A phenylalanine stands out from one helix of this target, a DUF2384 domain-containing protein from Mycobacteriaceae. Charged and nonpolar side chains surround it, and an 88-residue minibinder is modelled against them.

Target: MTYRDRGGEYLARRLDDLETATRVADFRECMRRVDAAEDLYLRARLVWGEETVCVWFESPNAFLGGSRPLDVLYTDGPASVLLALDAEMGGGAA

Starting binder: MSEEEKFEELKEKVLELLERAEKGELGAWFEVIKKLRKILEEEIEKGASPERIDMVLISGGILMFAAFLSPEARKEVAEELIEIVKKS

In silico complex, binder last:
Amino acid sequence: MTYRDRGGEYLARRLDDLETATRVADFRECMRRVDAAEDLYLRARLVWGEETVCVWFESPNAFLGGSRPLDVLYTDGPASVLLALDAEMGGGAA
Amino acid sequence: MSEEEKFEELKEKVLELLERAEKGELGAWFEVIKKLRKILEEEIEKGASPERIDMVLISGGILMFAAFLSPEARKEVAEELIEIVKKS
């Protein structure tokens, strides 16, 4: 188990010299965004097959003002896309 | 199972996922990204060389960015990553 602690200390020292800390932080932030996108993908896969889910995420969506769900996930995050998905699956009032 | 055998098994699975991603499967993109994340965290824990860490970070950045690109751009990125993995 000790190599994990030594690995962390080694990486911290290298980050001062190589600016790697910024790239690791950017990577982890991107992973959080991807995790949110994956959660919505998996939610859609409970109802639709792979092709239908892909088409939905990549197609202009009226609930999202004509934007693609994937684009909205990238720019705004998952909240509005979840509402759009629920409207599609639940046959929303509007 | 040796470290080399584990690495070859992972490489084969990653290549399979990349081929599906190249064909446009969005789910395969999420699976590849998860495996890359796992590899990165393991390499950091092992104290991998700065060069190896930089290669994984660059590859991971490309993959995550590609998840939000057009299907055409995702295909091009997948083709490049397939070649990189085959050479590793």

All structures are computed, as is every judgment that binding rises, falls or holds. Each candidate changes the template, meaning the best binder so far.

## Candidate 1

Applied to this binder, L40W with L57R is predicted to be detrimental. Leu40 and Leu57 both rest against target Phe27, and Leu57 also meets target Arg23 and Val24. No reliable pose emerges. Tryptophan may crowd the ring, or the new arginine may repel Arg23.

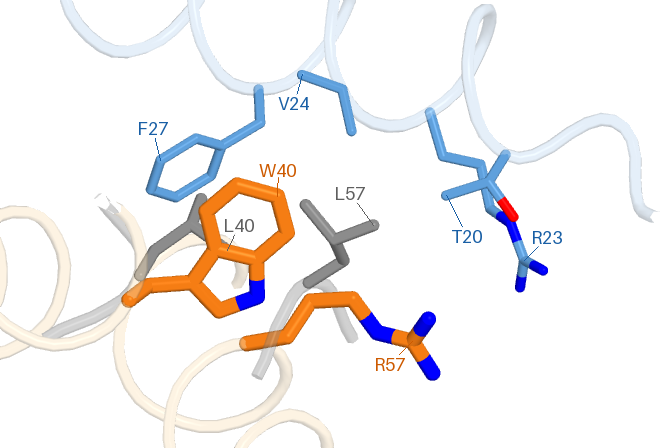
L40W and L57R overlaid on the template pose near target Arg23, Val24 and Phe27, with old side chains gray, new ones orange and target residues blue. Dashes in these pictures mark polar contacts in a single prediction; the text counts only contacts that most of the models share.

## Candidate 2

The G61R, R74D variant shows poorer predicted binding and no dependable pose. Binder Gly61 only grazes target Phe27, while binder Arg74 forms a salt bridge with target Glu58. Aspartate would plausibly turn that attraction into repulsion, though the new arginine may also contribute.

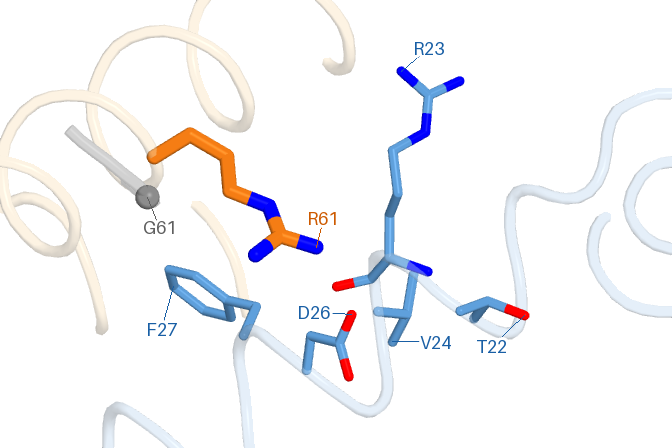
G61R overlaid on the template pose near target Arg23, Asp26 and Phe27.

## Candidate 3

Relative to the template, F30K, K34R and L57I weaken the modelled association. The placement becomes uncertain. Binder Phe30 covers target Val34, Ala37, Glu38 and Tyr41, a largely nonpolar patch that probably suits lysine badly. The changes at Lys34, which pairs with target Glu38, and Leu57 are more conservative.

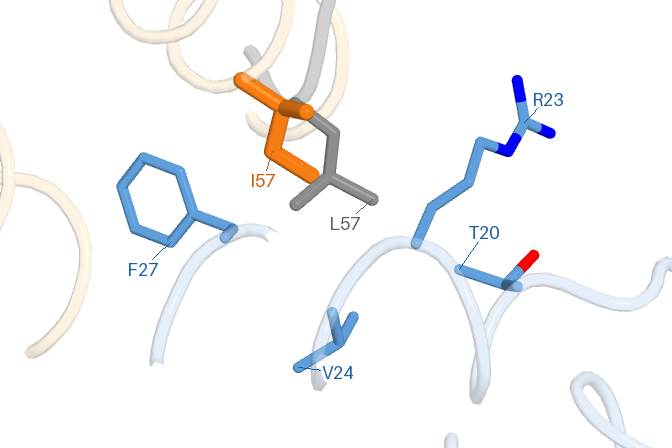
L57I overlaid on the template pose near target Arg23, Val24 and Phe27.

## Candidate 4

With E31P and A48I, predicted recognition is poorer. Binder Glu31 sits near the like charge of target Glu38, and loop residue Ala48 makes no stable contact. Proline removes that repulsion but may distort the binder's second helix; without a trustworthy pose, this is conjecture.

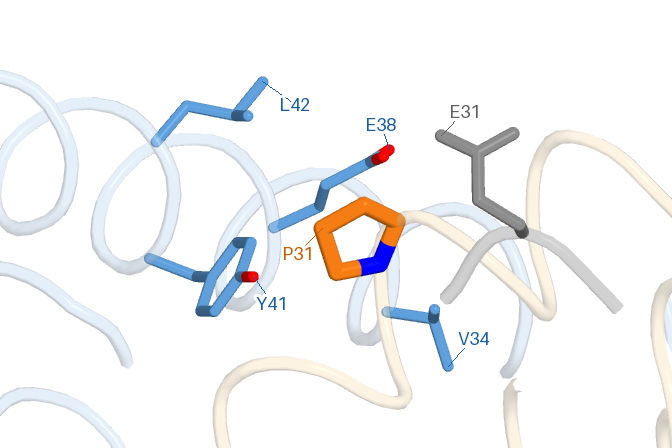
E31P overlaid on the template pose near target Glu38 and Tyr41.

## Candidate 5

For binding, I44T is predicted to be inconsequential. Ile44 only brushes target Arg28, and threonine has no lasting contact. The binder shifts, losing salt bridges to target Arg23 and Arg28 while its Phe65 gains target Tyr74, perhaps in compensation.

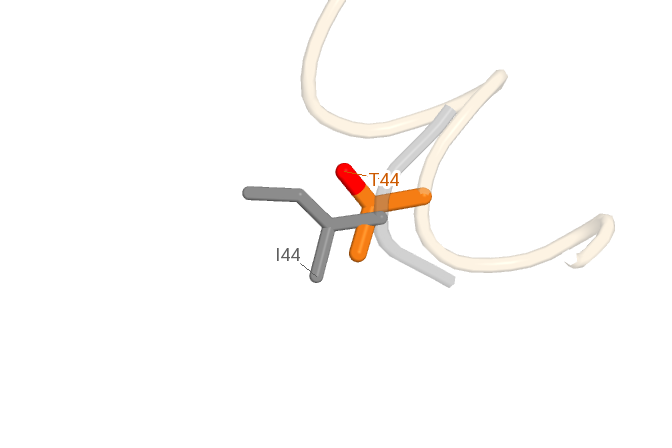
I44T with the old binder overlaid on the new pose, and no target residue close enough to draw.

## Candidate 6

If I44V, I53L and F68L are introduced, the computed verdict is essentially no change. The first two give up marginal contacts. Binder Phe68 lies against target Tyr74, whereas leucine only skims target Leu70. The pose shifts and other contacts lapse, so the contacts do not explain the tie.

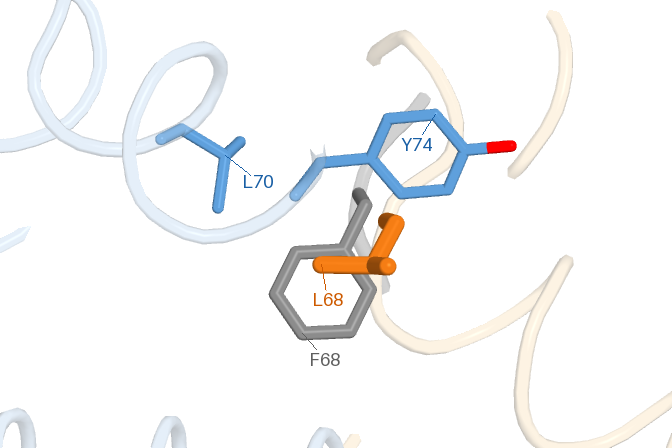
F68L near target Leu70 and Tyr74, with the old binder overlaid on the new pose.

## Candidate 7

Together, L26I, K34R and P71V are predicted to be detrimental, leaving no credible pose. Binder Leu26 nestles against target Tyr41 and Cys54, and its backbone hydrogen-bonds to target Glu50. Isoleucine branches nearer the backbone and may fit poorly. Replacing Lys34, or Pro71 at the edge of target Glu58, could also matter.

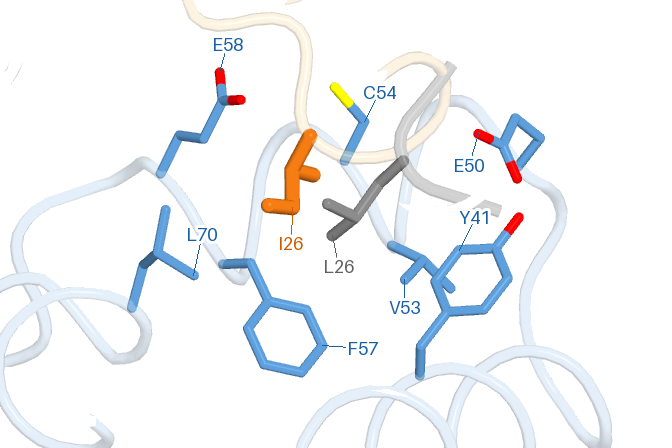
L26I near target Tyr41, Glu50 and Cys54.

## Candidate 8

The I58D, A67L variant shows far better predicted binding. Binder Ile58 has no steady partner, but aspartate forms a salt bridge with target Arg23. Ala67 hardly reaches target Leu70, while the longer leucine packs against target Val34. Binder Phe68 also gains a backbone hydrogen bond to target Arg68. Charge pairing and nonpolar burial may both help, and this becomes the template.

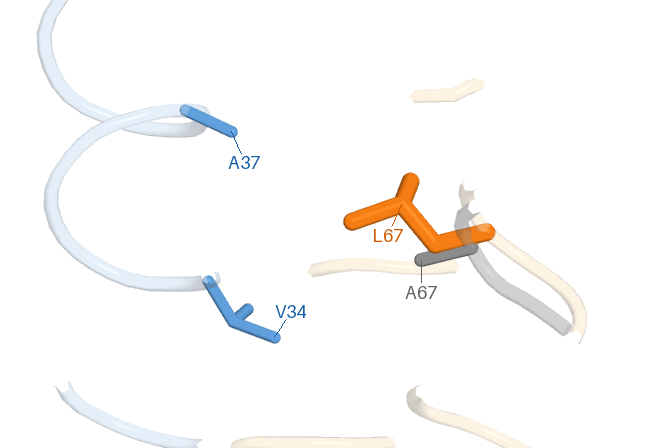
A67L near target Val34 and Ala37.

## Candidate 9

Relative to the new template, F30H and R74T greatly weaken the modelled association. No convincing pose remains. Histidine puts a smaller, polar ring on the patch around target Val34 and Tyr41, and threonine cannot form a salt bridge with target Glu58. Either could be responsible.

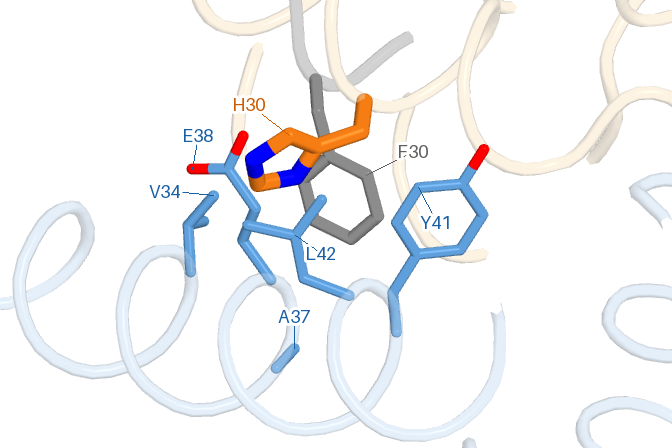
F30H overlaid on the template pose near target Val34, Ala37, Glu38 and Tyr41.

## Candidate 10

With G27S, P50F and M64R, predicted recognition is intact. Binder Ser27 leans on target Tyr41, replacing glycine's backbone hydrogen bonds to target Tyr41 and Glu50. Binder Phe50 packs on target Asp17 and Thr20, which proline scarcely reaches. Binder Arg64 keeps methionine's contacts with target Phe27 and Cys30 but loses Met31 and Val34. Gains and losses seem to cancel, and the template stays.

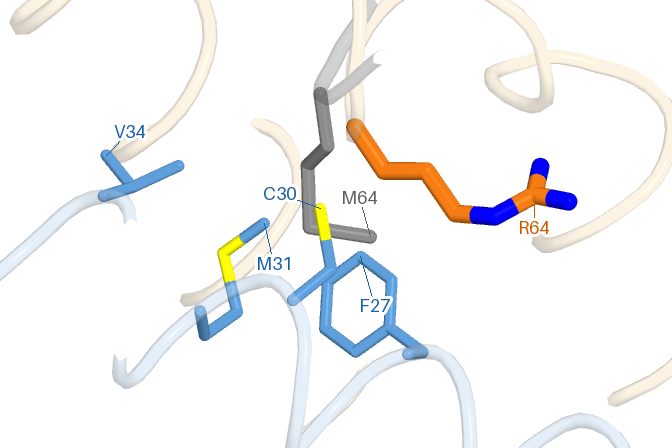
M64R near target Phe27, Cys30, Met31 and Val34.

## Candidate 11

For binding, L57I alone is predicted to make little difference. Isoleucine meets target Arg23, Val24 and Phe27 just as leucine does. This suggests that candidate 3 suffers from its other changes.

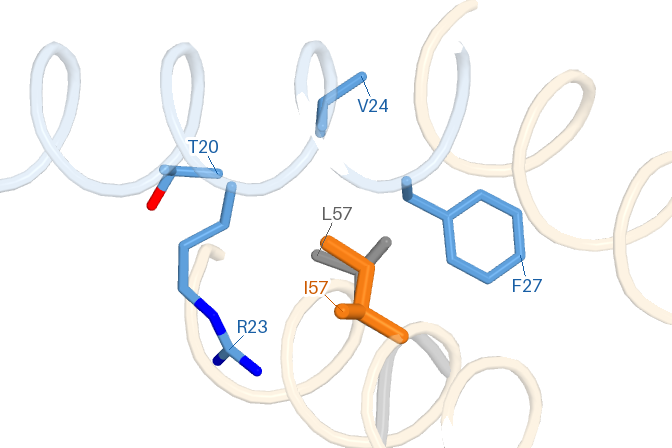
L57I near target Arg23, Val24 and Phe27.

## Candidate 12

If G60V and R74Y are introduced, the computed verdict is severe impairment. Valine presses on target Phe27, which glycine only grazes, and tyrosine reduces the salt bridge with target Glu58 to a hydrogen bond. The binder shifts, and its second helix loses contacts with target Val24, Arg28 and Met31. Crowding or lost charge could be the cause.

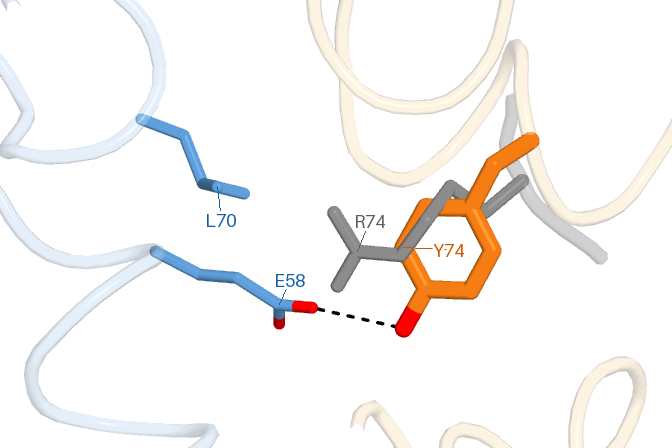
R74Y near target Glu58 and Leu70.

## Candidate 13

Applied to the template, I33R, I53V and L69S are predicted to be highly detrimental, with no reliable pose. Binder Ile33 sits on target Met31 and Val34, where burying a charge is probably costly. Valine also shortens the side chain resting on target Thr20, while Leu69 only skirts target Arg68.

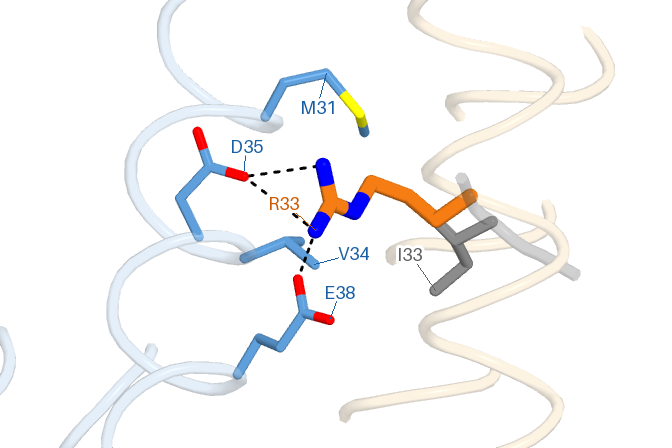
I33R near target Met31, Val34, Asp35 and Glu38.

## Candidate 14

The G61I, L69M, S70P variant shows better predicted binding and becomes the template. Binder Ile61 lightly touches target Arg23 as well as Phe27, and positions 69 and 70 still only brush target Arg68. Binder Phe68, however, gains target Ala37. Proline may stiffen the adjoining loop, but these small contact differences explain little.

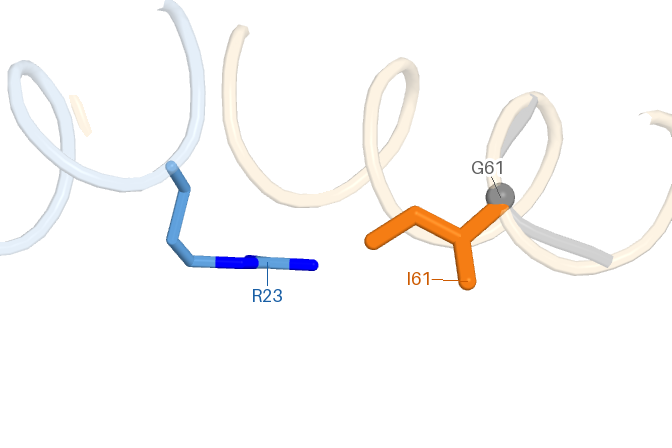
G61I near target Arg23.

## Candidate 15

Relative to this template, F68L greatly weakens the modelled association. Phenylalanine now spans target Ala37, Leu70, Leu73 and Tyr74. Leucine retains only Tyr74 and the backbone hydrogen bond to target Arg68. Candidate 6 tolerates this change, among others, in a template where the ring packs only on Tyr74, so its value probably depends on how well it is seated.

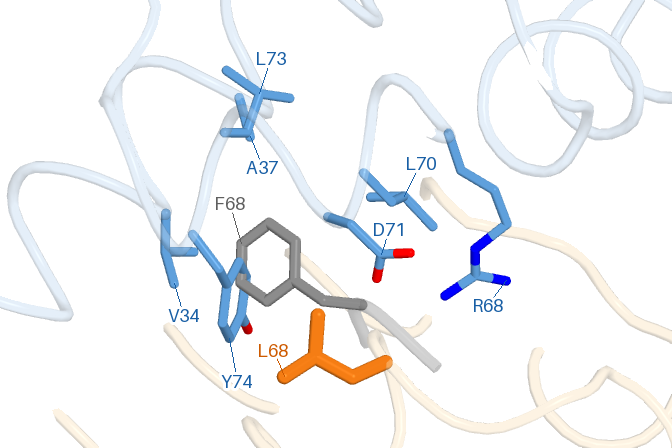
F68L near target Ala37, Leu70, Leu73 and Tyr74.

## Candidate 16

With M64P, predicted recognition is better, and the change is kept. Proline holds target Phe27 and Cys30 but releases Met31 and Val34. Binder Leu36, Pro50 and Phe65 gain target Phe27, Thr20 and Cys30, respectively. Arginine makes the same direct contacts in candidate 10 without an overall gain, so proline may act through backbone shape.

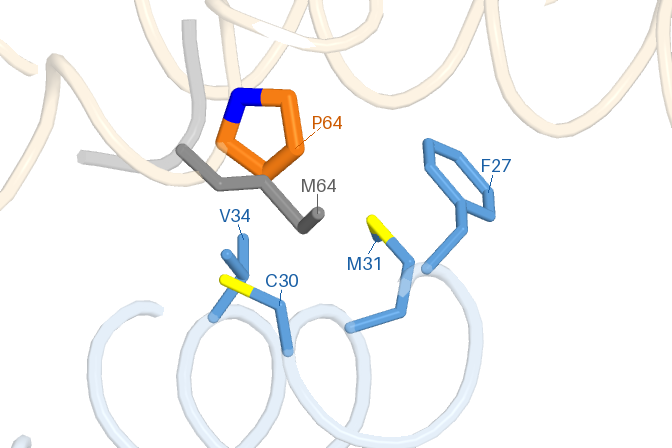
M64P near target Phe27, Cys30, Met31 and Val34.

## The resulting binder

The best design carries I58D, G61I, M64P, A67L, L69M and S70P. It is predicted to bind far better than the start, with a confidently modelled interface.

Final binder: MSEEEKFEELKEKVLELLERAEKGELGAWFEVIKKLRKILEEEIEKGASPERIDMVLDSGIILPFALFMPPEARKEVAEELIEIVKKS

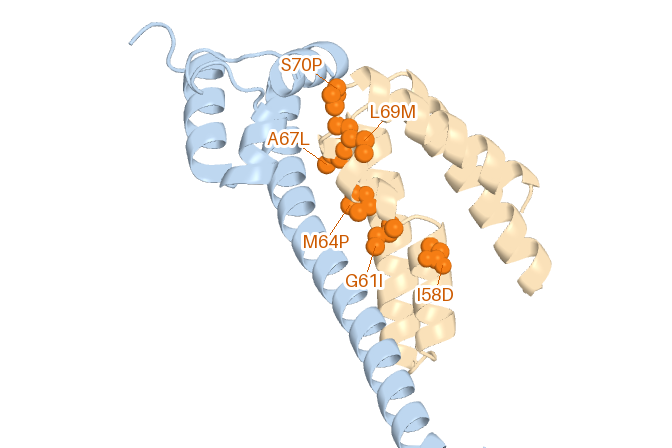
The final complex, with the target pale blue, the binder pale orange and changed side chains as orange spheres.

## What the target wants

The predictions favor nonpolar cover for target Phe27, supplied by binder Leu36, Leu40, Pro64 and leucine or isoleucine at 57. Binder Phe30, Ile33 and Leu67 cover the patch around target Val34, with Leu26 against target Tyr41. The clearest single-change evidence supports proline at binder position 64 and a well-seated phenylalanine at 68.

Around this core, the favored designs pair opposite charges: binder Asp54 and Asp58 with target Arg23, binder Glu41 with target Arg28, binder Arg37 with target Asp35, binder Lys34 with target Glu38, and binder Arg74 with target Glu58.

Avoid shrinking the seated Phe68. More tentatively, since the evidence comes from combined changes, avoid polar or charged side chains at binder positions 30 and 33, arginine at 57, proline at 31, and replacing Arg74.